The target is an acylphosphatase from an Acidobacteriota bacterium, a small enzyme that hydrolyses acyl phosphates. The site covers two helices and their neighbouring loops, where hydrophobic side chains lie among charged ones, many of them acidic. The binder is an antibody Fv.

Target sequence: MTLARRYIVRGTVQGVGYRFFTCTCADALGIRGWVKNLPDGTVEVHAEGDEEQLKEFEFDLSRGARYARVSGVDSREVETGSHPDFKIRR

Starting design: VH: QVQLVQSGAEVKKPGASVKVSCKASGYTFTSHIINWVRQAPRQGLEWMGMINPNDGNTRYAQKFKDRVTMTRDTSTSTVYMELSSLRSEDTAVYYCARLSVDKGRYYLGYWGQGTLVTVSS VL: DIVMTQTPLSLSVTPGQPASISCRSSESLELLPGSIFAYWYLHKPGQPPQLLIYLASNRFSGVPDRFSGSGSGTDFTLKISRVEAEDVGVYYCMQLFGKPRTFGGGTKVEIK

Predicted structure:
Amino acid sequence: MTLARRYIVRGTVQGVGYRFFTCTCADALGIRGWVKNLPDGTVEVHAEGDEEQLKEFEFDLSRGARYARVSGVDSREVETGSHPDFKIRR
Amino acid sequence: QVQLVQSGAEVKKPGASVKVSCKASGYTFTSHIINWVRQAPRQGLEWMGMINPNDGNTRYAQKFKDRVTMTRDTSTSTVYMELSSLRSEDTAVYYCARLSVDKGRYYLGYWGQGTLVTVSS
Amino acid sequence: DIVMTQTPLSLSVTPGQPASISCRSSESLELLPGSIFAYWYLHKPGQPPQLLIYLASNRFSGVPDRFSGSGSGTDFTLKISRVEAEDVGVYYCMQLFGKPRTFGGGTKVEIK
């Protein structure tokens, strides 16, 4: 029942605490994977979990915050990896 | 309706182990983290660790890391907490609690009834 | 570990009077506005902890409106506008920001 998804998050999402927020939500939901900034100003996320956990995580990714304005989230199914936790990558 | 029903009270001798069960119902068992919290007499609440029932992944408080094991059985919707090498200070009420998430609202709102574990010679 | 420091350690309150309990965390629990991982519980003997306030200021379902939570950053307050006999117990703040999850030391509320 473990699914894996890759997300590209667009908007004002770098330098505003978004990756730390993402990591906190993933840890709370039991999502494994990583989050990183991309050179084009987007944030890339790899997430593995149960379908309901991923649905709640996707809500968190898309909702934005005071300094992190999300304009869109693209997703695709990917293969599961070997991720023991959820990390911020550079 | 969400329910967490724990196993009954136990009396143990120092050096033994105890395994407390927490049977979940009323929700998708594999989709919600279960936390374990205890309270010794005249003490505050203390977080012991958590388990993700989807994949069995665990995280333990450093204090208990060498003595606690948390497991789950998806066929019975049950989580277990086993504490080994028991000491008198492990006398406590042990609780399981489900992490709830609803559109960014995170909370531990559903708790088992508690299991008294008494450690005495 | 995030340390949660509660004050006072105990309160003795005349029925119908207000009570206020403070909690300070050793680091900010505010990730983003509206994402403040602070919580308040009431724990009575023989019962599991009861959630009162989640995410710093939101009353949990079924909690009377005499309970309110406030605060941000590292400073959080639980207020009871009029203490009733059923409010007796030990109140705990708790955080879900970091691991391990940690509780405050507790505030015992009694009726005098």

Numbering is sequential along each chain. All structures and binding effects here are computed, and none is measured experimentally. Each variant is made from and compared with the reference, meaning the best design so far.

## Heavy-chain Y106K

For this binder, heavy-chain Y106K is predicted to hinder binding severely. In the starting design, this CDR-H3 tyrosine rests against target A28, L29 and D60 and hydrogen-bonds to D60. Lysine might seem a good partner for an aspartate, but the variant cannot be placed reliably on the target. A flexible, charged chain is probably a poor substitute for the ring's packing.

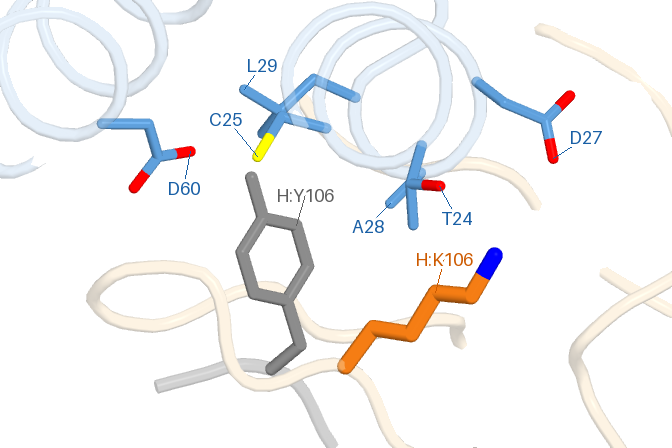
Heavy-chain Y106K near target A28, L29 and D60, with the old side chain gray, the new one orange and target residues blue. These views use one predicted model apiece and draw its polar contacts as dashes; a bond that most other predictions lack is treated as absent in the text.

## Heavy-chain S31R + K103E

The predicted effect of heavy-chain S31R + K103E on affinity is strongly detrimental. S31, in CDR-H1, hydrogen-bonds to target D50 and touches E52. K103, in CDR-H3, lies against target F59 and bonds through its backbone to E56. No dependable pose emerges for the variant. Arginine may crowd the site, or glutamate may repel target E56, but the two effects cannot be separated.

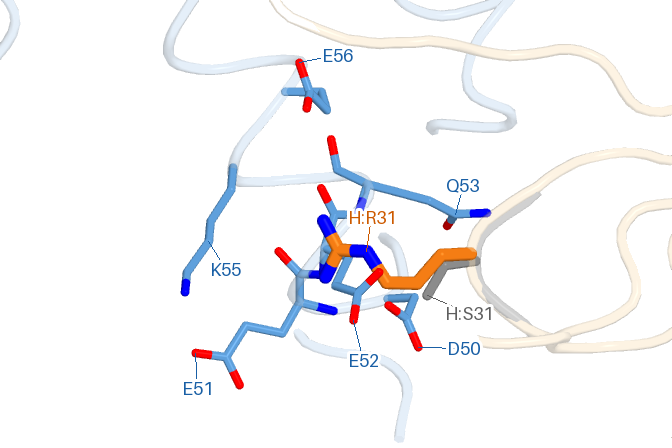
Heavy-chain S31R, overlaid on the reference pose, beside target D50, E52 and Q53.

## Heavy-chain S31L + light-chain P33R

Heavy-chain S31L + light-chain P33R is expected to leave the antibody binding far less tightly. Leucine cannot make the serine's side-chain hydrogen bond to target D50. In CDR-L1, proline sits against target R66, so arginine there could bring positive charges together. Either might be responsible, as the variant's placement is too uncertain to interpret.

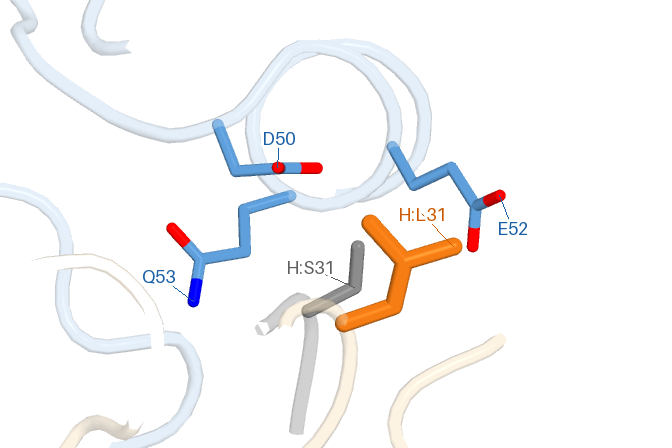
Heavy-chain S31L, overlaid on the reference pose, with target D50, E52 and Q53.

## Heavy-chain I33Y

Where heavy-chain I33Y is made, modelled affinity falls sharply. This CDR-H1 isoleucine touches target G30, and since glycine has no side chain, it is up against the target's backbone. The tyrosine variant has no convincing bound arrangement, perhaps because the ring lacks room.

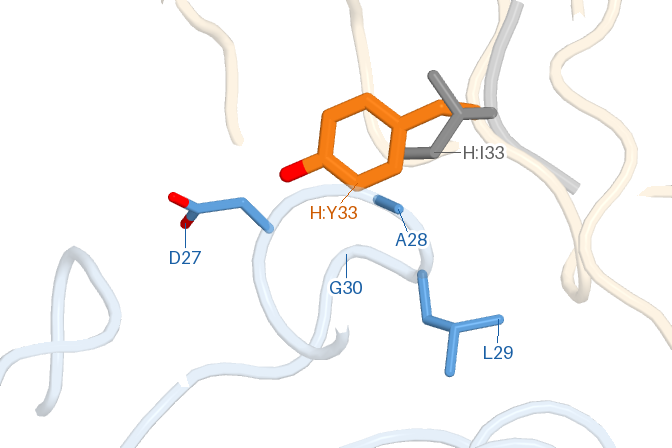
Heavy-chain I33Y beside target A28, L29 and G30.

## Heavy-chain I33F

Heavy-chain I33F greatly hinders predicted binding. Phenylalanine offers the same ring to target G30 without the hydroxyl, and again no reliable pose results. The comparison points to the ring's size or shape as the difficulty. The starting design remains the reference.

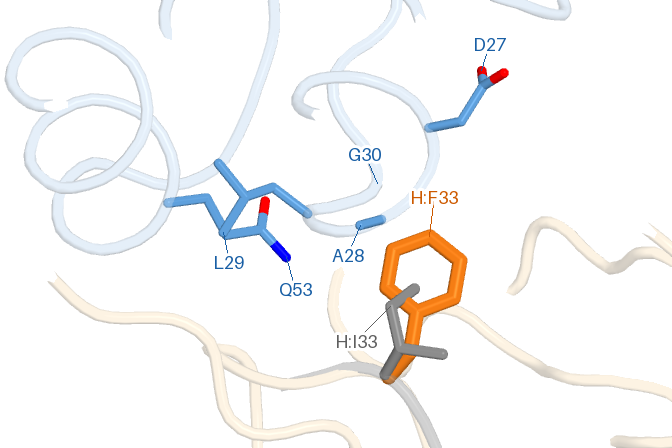
Heavy-chain I33F, superimposed on the reference pose, near target L29, G30 and Q53.

## Heavy-chain V101Y + light-chain L32N

The computed effect of heavy-chain V101Y + light-chain L32N on affinity is beneficial. In CDR-H3, tyrosine keeps valine's contacts with target L29 and E56 and also reaches E52. In CDR-L1, asparagine stays against target F21 and A65, while its amide adds hydrogen bonds to the backbone of G64 and R66, which leucine's side chain cannot do.

Nearby, the heavy-chain G104 backbone gains a hydrogen bond to target E56, and heavy-chain D102 is no longer close to that like charge. Light-chain K99 trades its salt bridge with target D27 for a bond to that residue's backbone. Both replacements plausibly contribute, though neither is tested alone. The pair is carried forward in the new reference.

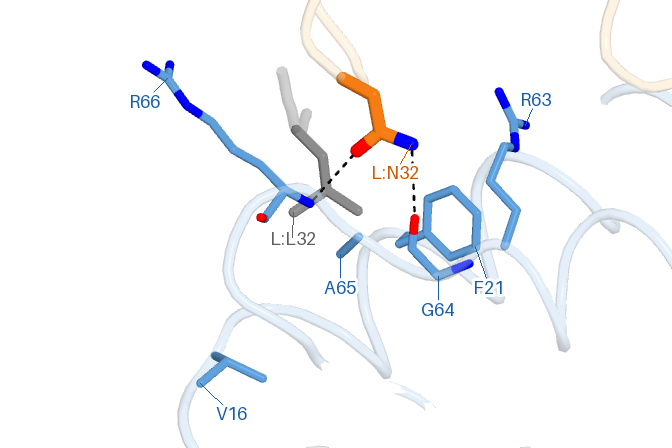
Light-chain L32N among target F21, G64, A65 and R66.

## Heavy-chain K103N

Heavy-chain K103N is predicted to leave the binder holding the target less tightly. Asparagine keeps both the backbone bond to target E56 and the contact with F59, so local contacts do not explain the result. Farther away, light-chain N32 loses its bond to target G64. Removing a positive charge near an acidic surface may also matter. K103 stays.

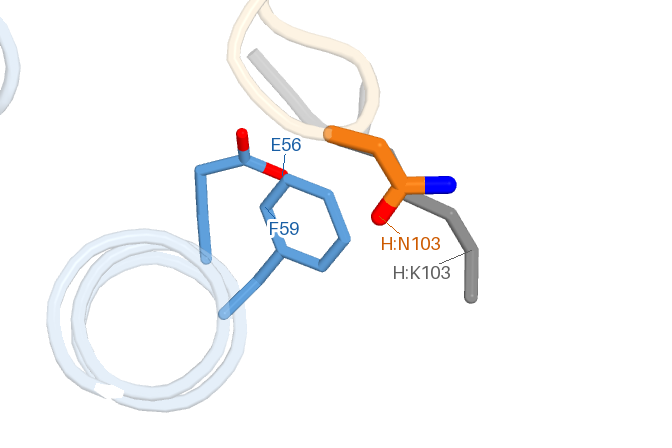
Heavy-chain K103N with target E56 and F59.

## Light-chain L31Y + S35G

With light-chain L31Y + S35G, predicted affinity drops steeply. In the reference's CDR-L1, L31 nestles against target F21 and T24, and S35 hydrogen-bonds to target R63. Tyrosine adds bulk, while glycine removes a hydroxyl and may loosen the loop. Without a trustworthy pose, the cause remains open.

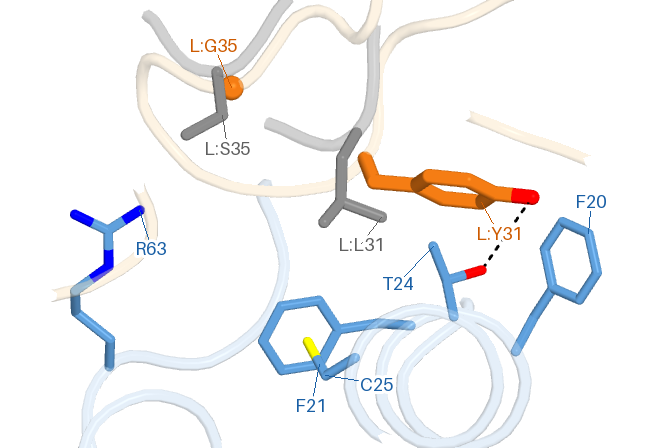
Light-chain L31Y + S35G near target F21, T24 and R63.

## Heavy-chain N54D

For this binder, heavy-chain N54D hinders modelled binding. This CDR-H2 asparagine hydrogen-bonds to target T2 and touches D50. Aspartate keeps those contacts and gains a salt bridge with target R32, but it also puts a negative charge beside D50. Elsewhere, light-chain N32 gains packing against target R66, and light-chain K99 loses its bond to target D27. The repulsion may outweigh the gains, so a new salt bridge should be judged together with its neighbours.

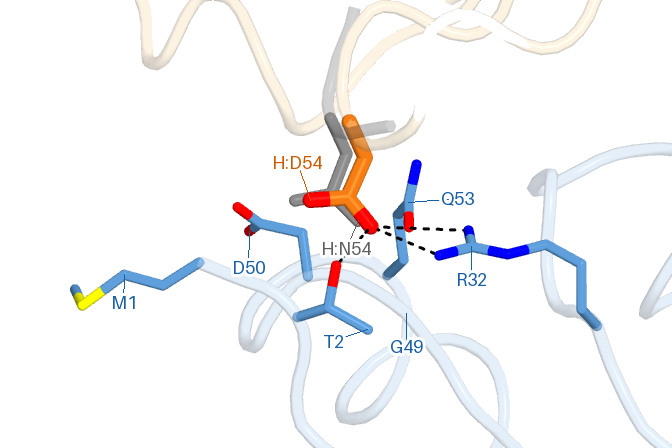
Heavy-chain N54D with target T2, R32 and D50.

## Heavy-chain N54S

The expected effect of heavy-chain N54S on affinity is beneficial. Serine preserves the hydrogen bond to target T2 and the contact with D50, and its backbone now bonds to T2 as well. A small, neutral side chain may let the loop settle closer.

Heavy-chain N57 gains contact with target R32, and light-chain F97 with target T24. Light-chain K99 returns from its backbone bond to a salt bridge with target D27, while heavy-chain T28 loses its bond to target E52. This variant becomes the reference.

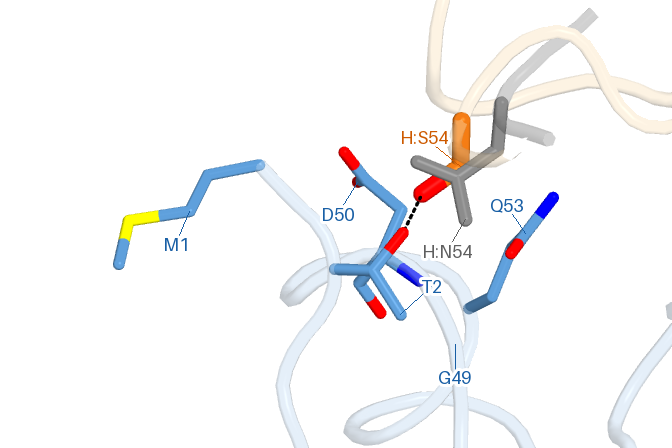
Heavy-chain N54S beside target T2 and D50.

## Heavy-chain I33L

Heavy-chain I33L is expected to leave binding about as tight as before. Isoleucine in the current reference touches target L29 and G30, and leucine does likewise. Moving the branch without adding volume appears tolerable, but the reference keeps I33.

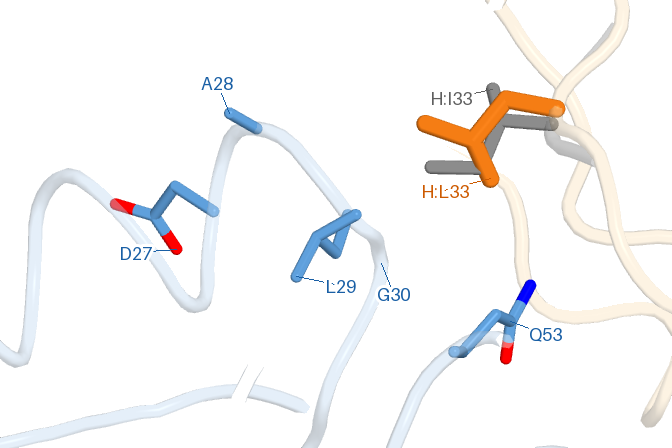
Heavy-chain I33L next to target L29 and G30.

## Heavy-chain I33V + D102P

Where heavy-chain I33V + D102P is made, computed affinity is roughly preserved. Valine gives up isoleucine's packing and only grazes target A28, L29, G30 and Q53. In CDR-H3, proline has as little contact with target E56 as aspartate does. A neutral pair can mean two neutral replacements or opposing effects that cancel. The reference is unchanged.

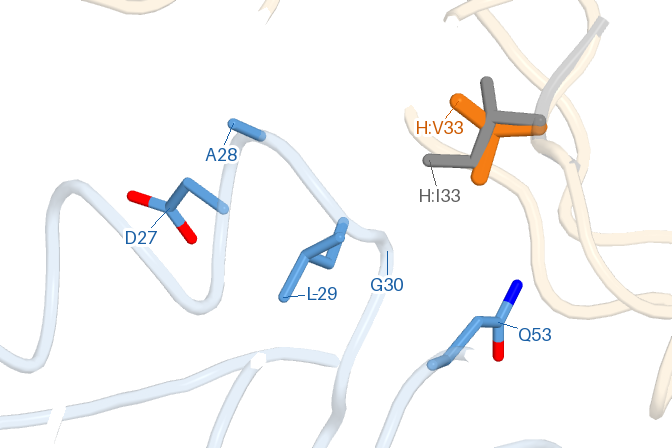
Heavy-chain I33V with target A28, L29, G30 and Q53.

## Heavy-chain S54Y + R59I

Heavy-chain S54Y + R59I is predicted to hinder binding badly. Tyrosine puts a large ring where serine fits against target T2 and D50. R59, also in CDR-H2, forms a salt bridge with target D27 and bonds to the backbone of target I31, and isoleucine's side chain can do neither. The variant's position is unresolved, and either replacement could account for the loss.

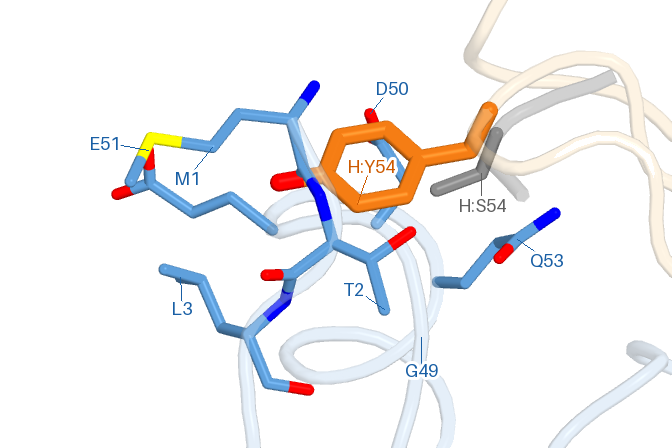
Heavy-chain S54Y, overlaid on the reference pose, near target T2, G49 and D50.

## Heavy-chain I33W

The modelled effect of heavy-chain I33W on affinity is strongly detrimental. Tryptophan keeps the contacts with target L29 and G30 and even hydrogen-bonds to the L29 backbone, while heavy-chain T28 regains its bond to target E52. However, heavy-chain S54 loses a hydrogen bond to target T2 and its packing against D50. The large ring seems to be accommodated at the neighbouring loop's expense.

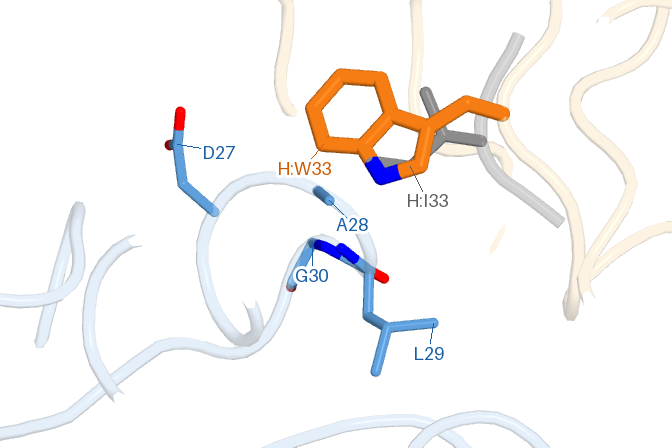
Heavy-chain I33W beside target A28, L29 and G30.

## Heavy-chain S54I + G104A

Heavy-chain S54I + G104A is predicted to leave the antibody bound much less tightly. Isoleucine lacks the hydroxyl that serine offers target T2. G104 bonds through its backbone to target E56, and alanine might restrict the loop shape this requires. Both explanations are tentative, since the replacements come together and yield no reliable complex.

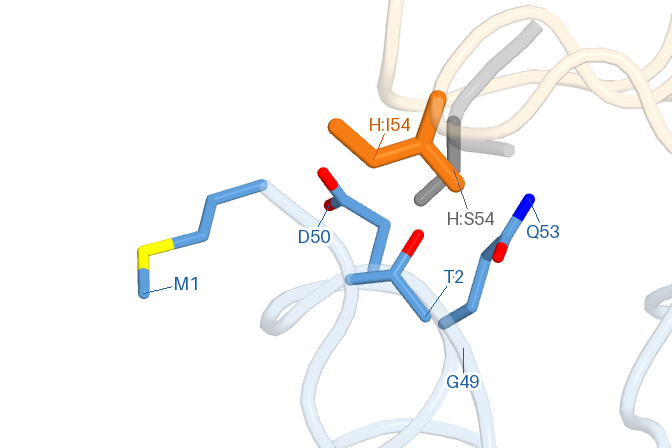
Heavy-chain S54I, superimposed on the reference pose, with target T2 and D50.

## Heavy-chain S54M + Y106V

With heavy-chain S54M + Y106V, expected affinity plunges. Methionine puts a longer, nonpolar chain in serine's place beside target T2. Valine removes the ring that lies against target A28, L29 and E56, along with the hydroxyl that bonds to D60. No credible pose is found. The result echoes heavy-chain Y106K, although methionine may share the blame.

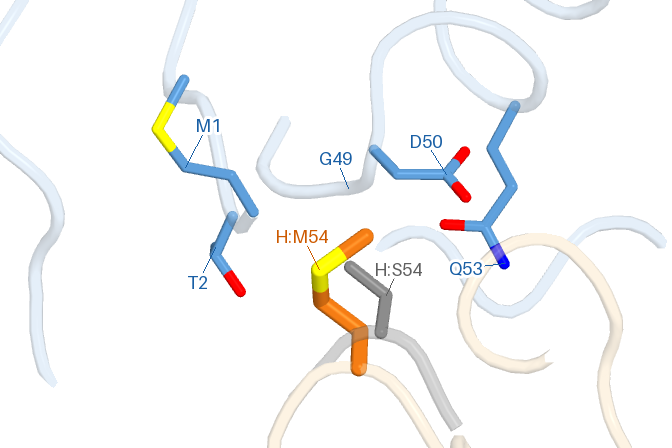
Heavy-chain S54M near target T2, G49 and D50.

## Heavy-chain I33V

For this binder, heavy-chain I33V alone helps predicted binding. Where isoleucine presses on target L29 and G30, valine only brushes the surface, and heavy-chain R59 gains a hydrogen bond to the backbone of target P84. Less bulk may let the surrounding loops sit better, consistent with leucine's neutrality and the poor results for aromatics. The comparison also suggests that heavy-chain D102P offsets this benefit in the earlier pair. I33V is carried forward.

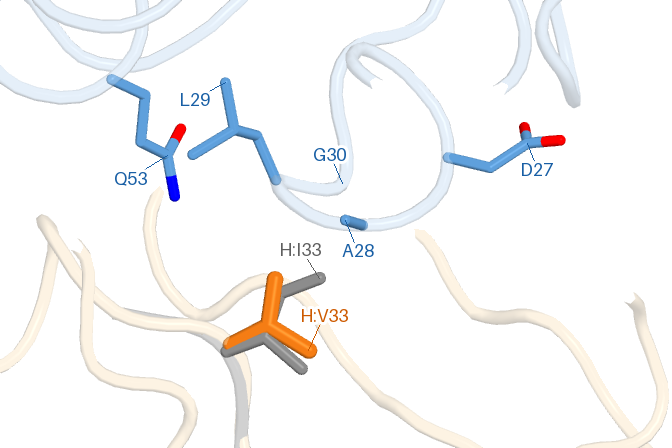
Heavy-chain I33V near target A28, L29, G30 and Q53.

## The best design and what the target favors

The best design combines heavy-chain I33V + N54S + V101Y with light-chain L32N. It has a confidently modelled interface and is predicted to bind far better than the starting design.

Final design: VH: QVQLVQSGAEVKKPGASVKVSCKASGYTFTSHVINWVRQAPRQGLEWMGMINPSDGNTRYAQKFKDRVTMTRDTSTSTVYMELSSLRSEDTAVYYCARLSYDKGRYYLGYWGQGTLVTVSS VL: DIVMTQTPLSLSVTPGQPASISCRSSESLELNPGSIFAYWYLHKPGQPPQLLIYLASNRFSGVPDRFSGSGSGTDFTLKISRVEAEDVGVYYCMQLFGKPRTFGGGTKVEIK

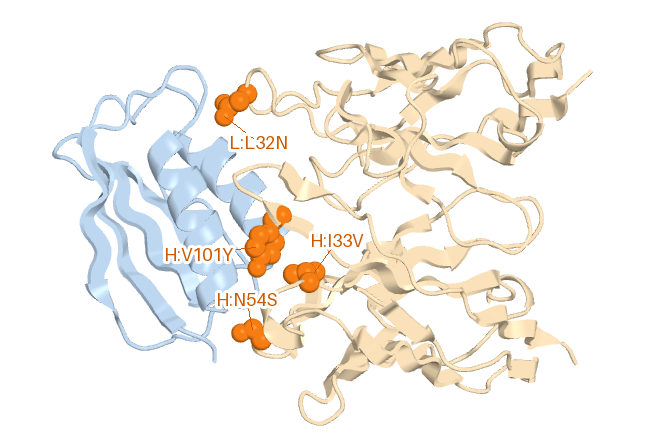
The whole final complex, with the target pale blue, the binder pale orange and the side chains that differ from the start as orange spheres.

Across the target's helices, the predictions favor aromatic packing from CDR-H3. Heavy-chain Y106 covers target A28 and L29 and bonds to D60, while heavy-chain Y101 spans target L29, E52 and E56. The backbones of heavy-chain K103 and G104 hold target E56, with lysine preferred to asparagine at 103. Light-chain L31 and F97 supply hydrophobic contact around target F20, F21 and T24, and light-chain N32 offers an amide to exposed target backbone. The support for heavy-chain Y101 and light-chain N32 applies to them as a pair.

Where the binder approaches the target's loops, the predictions favor small side chains: valine at heavy-chain 33 and a neutral, hydrogen-bonding serine at heavy-chain 54. The best design also keeps heavy-chain S31 bonded to target D50, heavy-chain R59 and light-chain K99 paired with target D27, and heavy-chain D55 paired with target R32.

The predictions argue against aromatic rings at heavy-chain 33, a negative charge at heavy-chain 54 and loss of the heavy-chain Y106 ring. Larger residues at heavy-chain 31 and 54 also look unpromising, though that evidence comes only from paired replacements.